# Designing a minibinder against a phage virion morphogenesis protein

The binder covered an exposed β-strand edge, a neighbouring hydrophobic loop and the flanking helices of its target, the phage virion morphogenesis protein of Deinococcus cellulosilyticus. The 68-residue minibinder had two helices and two strands, one paired with that edge.

Target sequence: MVSSTRQVIQGMDALQTELRRLSTLRLERIAKPIAEQMVTSTKQRFIEQHDPQGNPWTPLSPRTVAKRLGGSKAYTKKGQLRKSAVRRMAAMKILIDTADLMNSIQWNVKGGQVAWGTNKDYAKVQNFGGPAGRGLAVNIPARTFMGISSEDQDYIIDVVTRHVSGGS

Starting binder: MEEEKEELEKALKALLKELVKLYLKEMEFNGVGFKGDGWPLVGYISLEYLKELVNKMKKVVEFLRKLE

In silico complex, binder last:
């Protein structure tokens, strides 16, 4: 009754106090960690070969390469990869070993905005997929790497919350 | 008292997370370069918008207090 109503009022006051602390957020202190997270998570998607939602890219995995090259020839009777299959798998790491695209991911902060991305002109067709090659004869599947994952969202919230609570 | 503070912090984090999600769903990728035109693929997050979300939540709390 009265204590219940008083507790609700006290809860609202505490919430209002925490919201005031959030309004004192200093953008320059959080921009760099957020920008670095976005670059790091974007580069990690190249390594793990999945999109921001966790869906795998069109396979360039060792097993998929082995299957396309004749399945049983790629494996021994015990199911282990042959040396020739291992060498082909190394060649099929083109996307992860394309240091040009992954290493081109960079960030900047301007005017209260965090920006991250790449200056490579082929990035759009890699990210969204679409027609490519001579005469646009080939359709390249999307291998999306740009985006904001749920883990990125959680990181951003944690950074904001820690700064308001007086933490780092 | 500490239990109430924990519940409020948890609710605030959950609300901020949902508001951030709504903001990020409407984000567009545009070819905006860092030093001029021509970056073919770039994303960005407005930290000013996060500050405005907090200000709006303060007003919601103030309004709810008037309804008691």
């Amino acid at each position: 009754m009265v204590s219940s109503t008083r507790q609700v009022i006290q809860g609202m006051d505490a919430l209002q106090t925490e919201l005031r602390r959030l309004s004192t957020l200093r953008l320059e202190r959080i921009a760099k960690p957020i920008a670095e997270q976005m670059v790091t998570s974007t580069k990690q998607r190249f390594i793990e070969q999945h999109d921001p939602q966790g869906n795998p890219w069109t396979p360039l995995s060792p097993r998929t390469v082995a299957k396309r090259l004749g399945g049983s020839k790629a494996y021994t009777k015990k199911g282990q990869l042959r040396k020739s299959a291992v060498r082909r798998m190394a060649a099929m790491k083109i996307l992860i070993d394309t240091a040009d695209l992954m290493n081109s991911i960079q960030w900047n902060v301007k005017g209260g905005q965090v920006a991250w991305g790449t200056n490579k002109d082929y990035a759009k067709v890699q990210n969204f997929g679409g027609p490519a090659g001579r005469g646009l004869a080939v359709n390249i599947p999307a291998r999306t790497f740009m985006g904001i994952s749920s883990e990125d969202q959680d990181y951003i919230i944690d950074v904001v919350t820690r700064h308001v609570s007086g933490g780092s | 008292m500490e239990e109430e503070k924990e519940e409020l912090e948890k609710a605030l984090k959950a609300l901020l997370k949902e508001l951030v999600k709504l903001y990020l769903k409407e984000m567009e990728f545009n070819g905006v370069g860092f030093k001029g035109d021509g970056w073919p693929l770039v994303g960005y997050i407005s930290l000013e918008y996060l500050k405005e979300l907090v200000n709006k939540m303060k007003k919601v709390v103030e309004f709810l207090r008037k309804l008691e």

All structures and binding outcomes here were predicted by computation rather than measured. Each round mutated the reference, meaning the best design so far. Mutations came in groups, so explanations involving any single one are inferences.

## 1. E9Q/L47V/R65H

E9Q/L47V/R65H was predicted to leave binding about unchanged, and the start remained the reference. In the binder's second helix, Val47 lost contact with target Val114, and His65 gave up a salt bridge to target Asp13. These contacts may have been dispensable, or offset by a new backbone hydrogen bond to target Gly112.

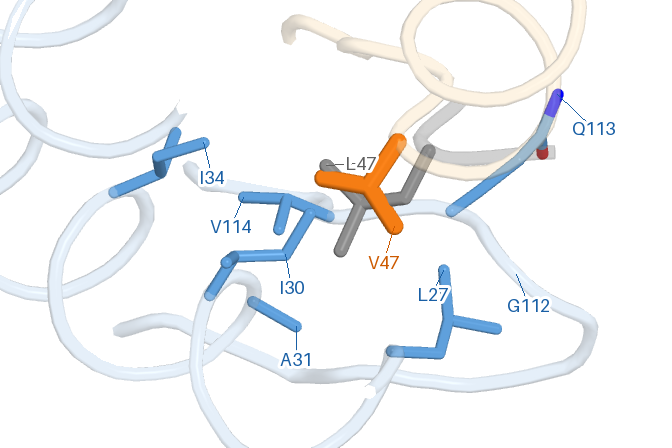
L47V near target Leu27, Ile30 and Val114, with the old side chain gray, the new one orange and target residues blue. In every panel, a dashed line is a polar contact in that particular model; a bond that most other predictions lack is treated as absent in the text.

## 2. L16R/Y44D/L47V/L50I

L16R/Y44D/L47V/L50I was predicted to bind worse and was discarded. The binder could not be placed reliably, leaving its new contacts unknown. Its Tyr44 had rested on target Ala115, and its Leu16 had grazed target Leu22 and Ile157, so charges may have suited these nonpolar surroundings poorly.

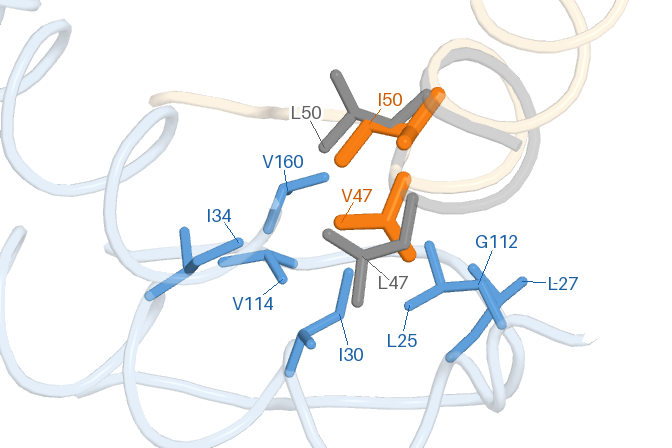
L47V and L50I beside target Leu27, Val114 and Val160.

## 3. P40D/V42A/G43I

P40D/V42A/G43I was predicted to stabilize the complex and became the reference. All three lay in the binder's pairing strand. Asp40, which has the backbone NH that proline lacks, gained a backbone hydrogen bond with target Thr118, while Ala42 stayed peripheral. Binder Ile43 kept glycine's backbone bond to target Trp116 and added packing against Trp116, Met146, Gly147 and Ile148, plausibly filling vacant hydrophobic space.

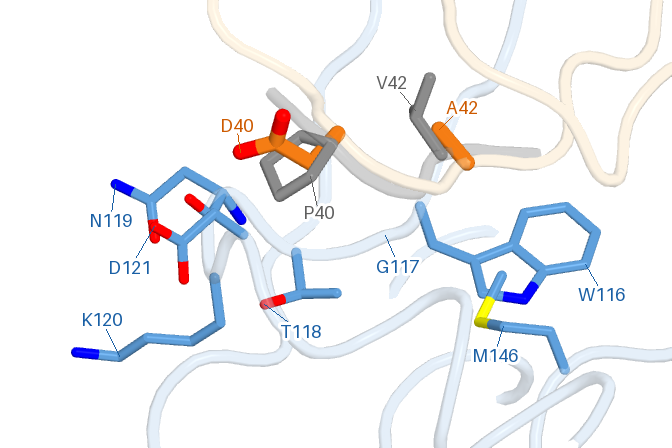
P40D and V42A along target Trp116 to Asp121.

## 4. K21R/K25Q/W39F

K21R/K25Q/W39F was predicted to bind far better and was carried forward. In a shifted pose, the binder's loop residue Phe39 kept tryptophan's contacts and also reached target Trp107, Asn108, Ala115 and Trp116, suggesting that the smaller ring fitted the sheet more closely. In the first helix, Arg21, whose guanidinium group can engage several partners, added a hydrogen bond to target Gln153 and a salt bridge to Asp154. Binder Gln25 only brushed the target.

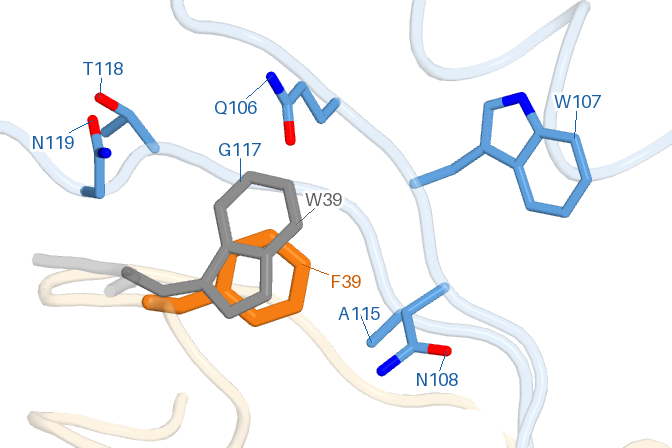
W39F against target Gln106, Trp107, Asn108 and Ala115.

## 5. V20F/L24Y/F39L

V20F/L24Y/F39L was predicted to destabilize the complex greatly, so the reference stood. Binder Leu39 reached only target Gln106, Gly117 and Thr118. Binder Phe20 gained contacts, but the pose moved, Tyr24 left target Gln153 and Ile156, and Arg21 lost its polar bonds. Two new rings may have displaced the first helix.

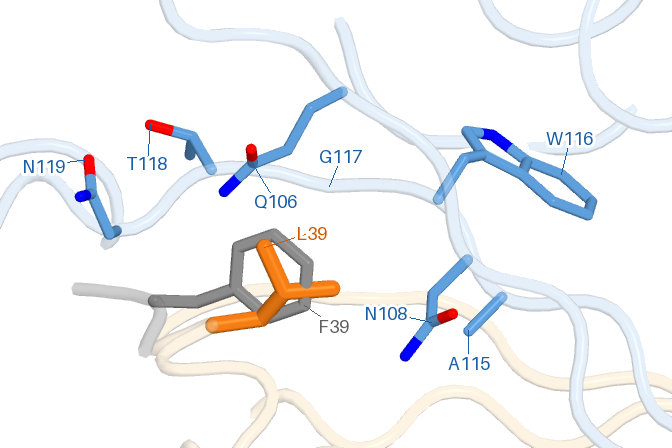
F39L against target Gln106, Trp116 and Thr118.

## 6. F29K/I43K/I45L

With F29K/I43K/I45L, predicted binding was worse, and the mutations were dropped. Binder Lys43 touched the same target residues as isoleucine, probably at the cost of burying a charge. Binder Leu45 traded packing on target Val114 for Ile148, and position 29 had no lasting contact either way.

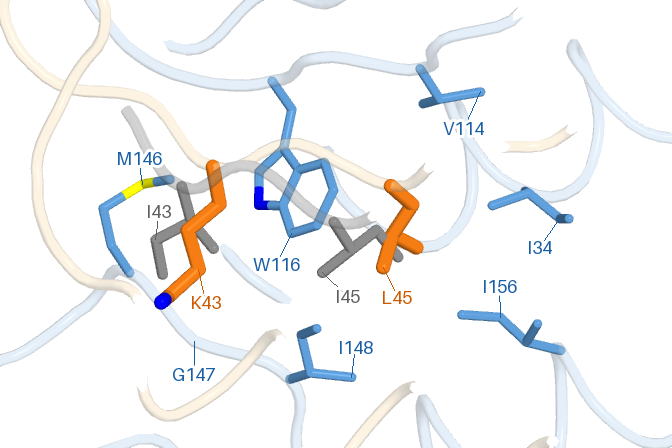
I43K and I45L near target Val114, Trp116 and Met146.

## 7. E28A/L41G/I43G/N55K

E28A/L41G/I43G/N55K was predicted to bind far worse and was set aside. Both glycines kept their backbone hydrogen bonds. However, the packing of binder Leu41 on target Ala123, Lys124, Asn127, Phe128 and Met146 vanished, as did that of binder Ile43. Strand pairing alone was apparently insufficient, and glycine may also have loosened the strand.

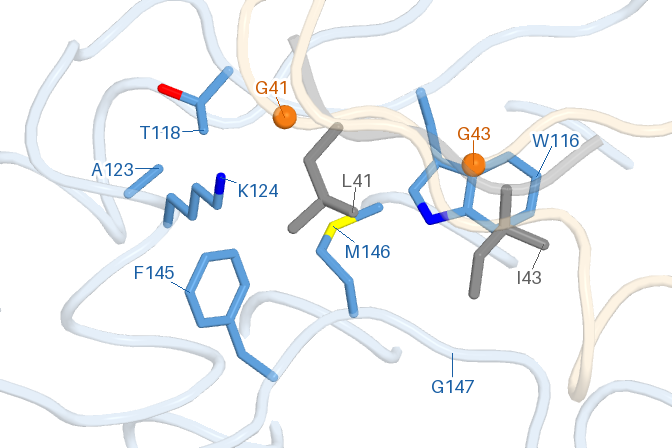
L41G and I43G beside target Trp116, Ala123 and Met146.

## 8. L16F/N55M/F63T

L16F/N55M/F63T was predicted to destabilize the complex and was not kept. Binder Phe16 lost leucine's contacts with target Thr161 and Val164, while Thr63 lost phenylalanine's with target Val8 and Gly11. Binder Met55 reached target Val164, seemingly too little compensation.

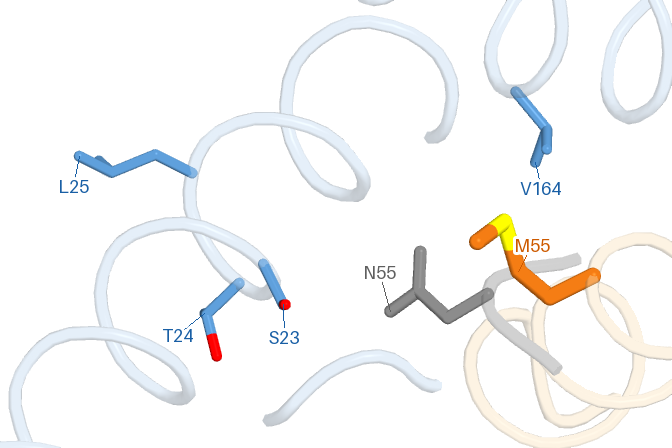
N55M near target Leu25 and Val164.

## 9. V20M/R21E/K51L/K66D

The V20M/R21E/K51L/K66D variant was predicted to bind worse, leaving the reference in place. Binder Glu21 lost arginine's bonds and put a negative charge beside target Asp154, making repulsion a likely contributor. In the second helix, Leu51 lay against target Ile30 and Val160, whereas lysine had touched Thr24, Leu25 and Leu27.

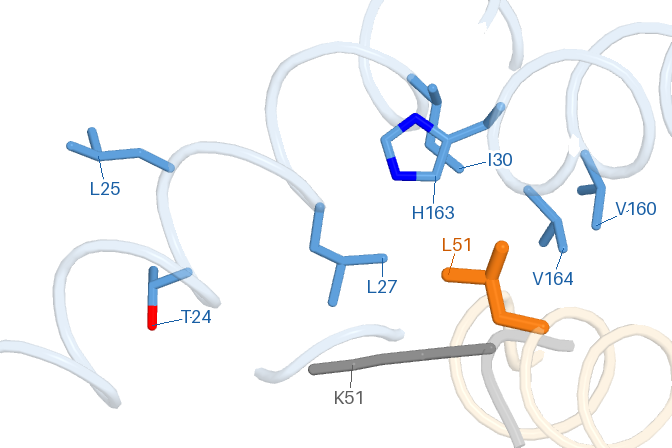
K51L among target Leu27, Ile30 and Val160.

## 10. V32R/E48Q/N55Q

V32R/E48Q/N55Q was predicted to destabilize the complex strongly and was discarded. Binder Arg32 brought a charge against target Phe128, which valine had only skimmed, and binder Gln48 lost the backbone bond to target Gly112. The contacts did not readily explain so large a decline.

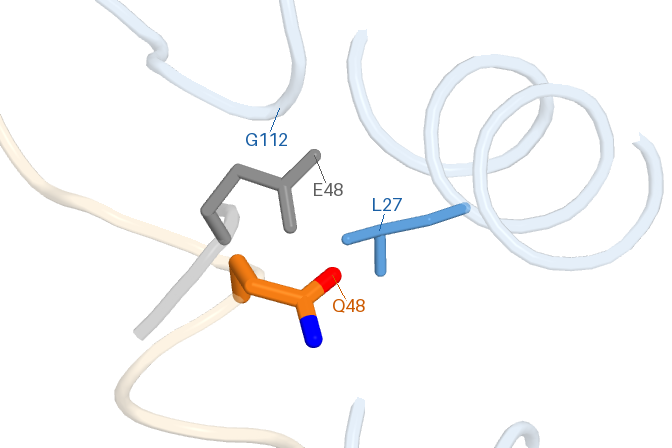
E48Q beside target Leu27 and Gly112.

## 11. K13F/E28A/V32I/K58I

K13F/E28A/V32I/K58I was predicted to bind better and became the reference. Glancing contacts turned into nonpolar packing: binder Phe13 on target Thr161 and Val164, Ile32 on target Phe128, and Ile58 on target Leu19. Binder Ala28 still touched target Ile148 but lost glutamate's hydrogen bond to its backbone. The added hydrophobic burial probably outweighed that loss.

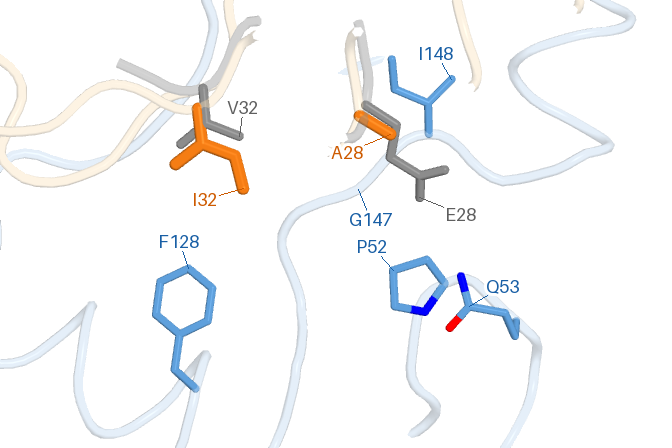
E28A and V32I near target Phe128 and Ile148.

## 12. L24Y/I43W/E62S

L24Y/I43W/E62S was predicted to bind far worse and was dropped. Binder Trp43 additionally reached target Phe128, and Ser62 hydrogen-bonded to target Gln16. Yet the pose shifted, Tyr24 left target Gln153 and Ile156, and binder Phe13, Leu16 and Arg21 all lost interactions. The larger rings may have pushed the first helix out of position.

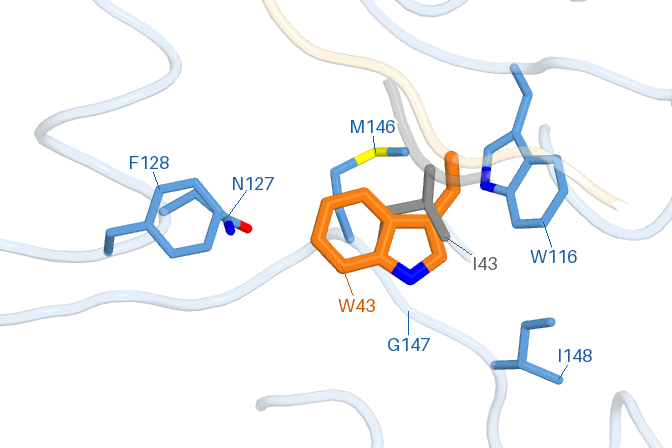
I43W among target Trp116, Phe128 and Met146.

## 13. K17Q/L24V/L41E

For K17Q/L24V/L41E, the prediction was a greatly destabilized complex, and the reference stood. Binder Gln17 and Val24 retained their predecessors' partners. Binder Glu41 kept its backbone bond to target Thr118 but lost all of leucine's packing, suggesting that a carboxylate was poorly suited to the patch around target Phe128 and Met146.

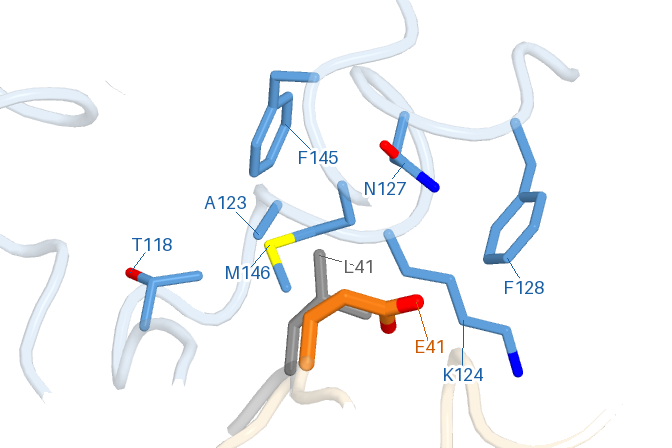
L41E near target Thr118, Phe128 and Met146.

## 14. L24H/A28S/I43F

L24H/A28S/I43F was predicted to bind much worse and was not retained. In the first helix, His24 lost target Ile156, Ser28 lost target Ile148, and Arg21 separated from target Gln153. Greater polarity may have unseated this helix. Binder Phe43 kept isoleucine's partners, so any cost of its shape was not evident from the contacts.

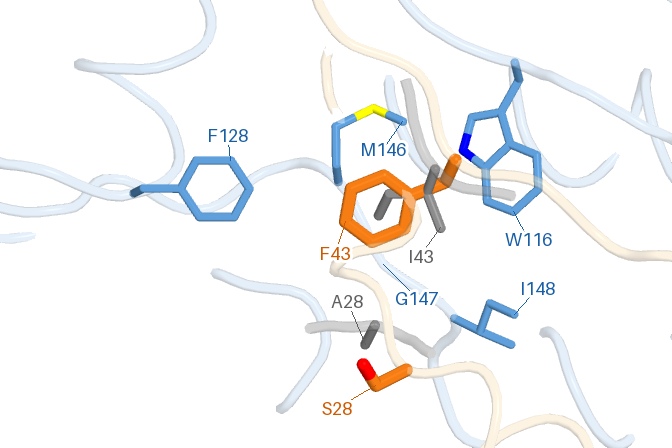
I43F and A28S beside target Trp116, Met146 and Ile148.

## 15. A28F/D37T/I43F/E62Y

A28F/D37T/I43F/E62Y was predicted to destabilize the complex severely and was set aside. In the binder's loop, Thr37 lost aspartate's salt bridge to target Lys110 and a hydrogen bond to Asn108. Binder Phe28 did not hold alanine's contact with target Ile148, and binder Ile32 and Phe34 left target Phe128. Any of these losses could have contributed.

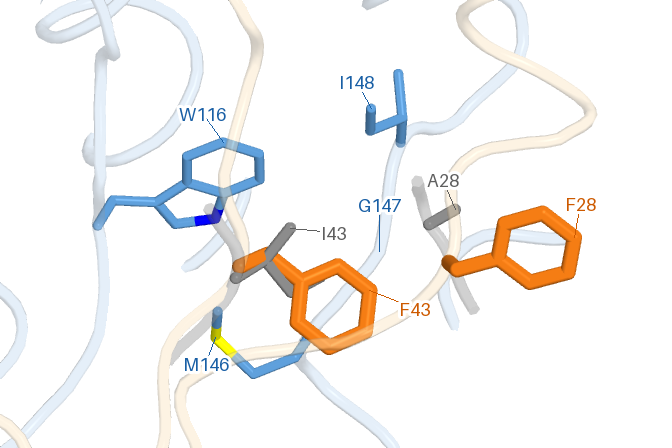
I43F and A28F near target Trp116, Gly147 and Ile148.

## 16. L16A/R21W/Q25K/K51R

L16A/R21W/Q25K/K51R was predicted to bind far worse, leaving the reference unchanged. Binder Trp21 and Lys25 lost the hydrogen bonds to target Gln153, the salt bridge to target Asp154 disappeared, and Ala16 fell short of target Thr161. Binder Arg51 gained a hydrogen bond to the backbone of target Ser23, apparently not enough to offset the first helix's losses.

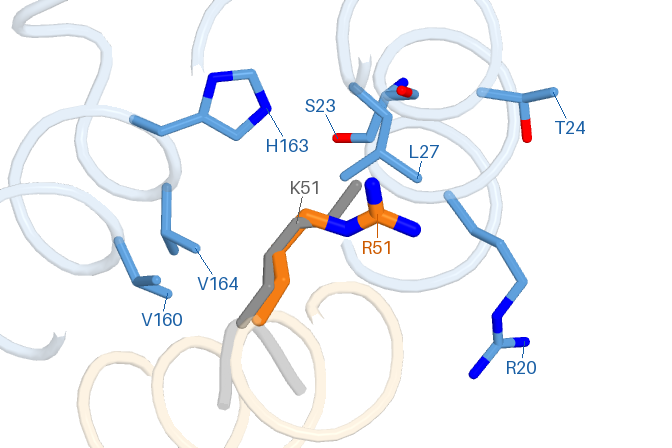
K51R near target Ser23, His163 and Val164, with the old binder laid onto the new pose.

## 17. A28G/I43M/Y44E

A28G/I43M/Y44E was predicted to destabilize the complex and was discarded. Binder Gly28 only grazed target Ile148, while Met43 and Glu44 kept their predecessors' partners. Contacts explained little here, although glycine favors helices less than alanine does, and both strand mutations removed good strand formers.

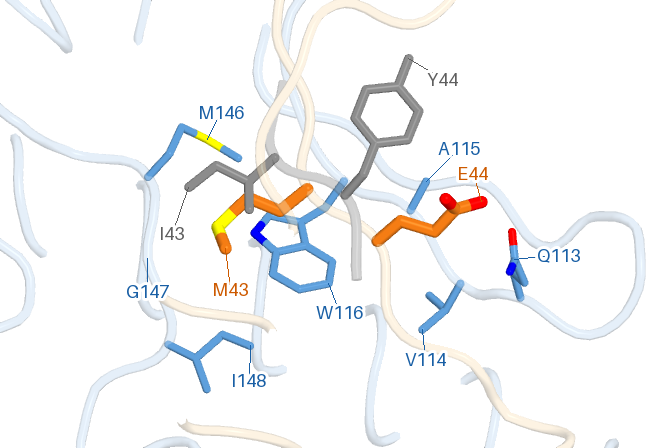
I43M and Y44E beside target Ala115, Trp116 and Met146.

## What this target wants from a binder

The best design came from round 11 and was predicted to bind far better than the start. It combined P40D/V42A/G43I, K21R/K25Q/W39F and K13F/E28A/V32I/K58I.

Final binder: MEEEKEELEKALFALLKELVRLYLQEMAFNGIGFKGDGFDLAIYISLEYLKELVNKMIKVVEFLRKLE

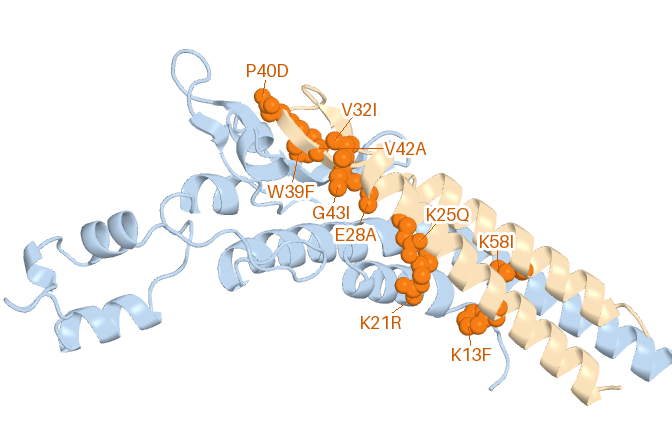
The final complex, with the target pale blue, the binder pale orange and side chains that differ from the start as orange spheres.

The predictions favored a binder strand paired with target Val114, Trp116 and Thr118, carrying Asp40 and branched aliphatic side chains at Leu41, Ile43 and Ile45. Nearby, they favored a phenyl ring at binder position 39 against the sheet, Asp37 facing target Lys110, and Ile32 on target Phe128.

On the binder's helices, they favored Arg21 and Gln25 at the polar site formed by target Gln153 and Asp154, supported by a small Ala28 and nonpolar Phe13, Leu16, Leu24 and Ile58.

They disfavored designs with glycine or a charge at binder positions 41 or 43, aromatic rings at 24, 28 or 43, glutamate or tryptophan at 21, or a replacement for Leu16. Each preference was inferred from grouped mutations, none tested alone.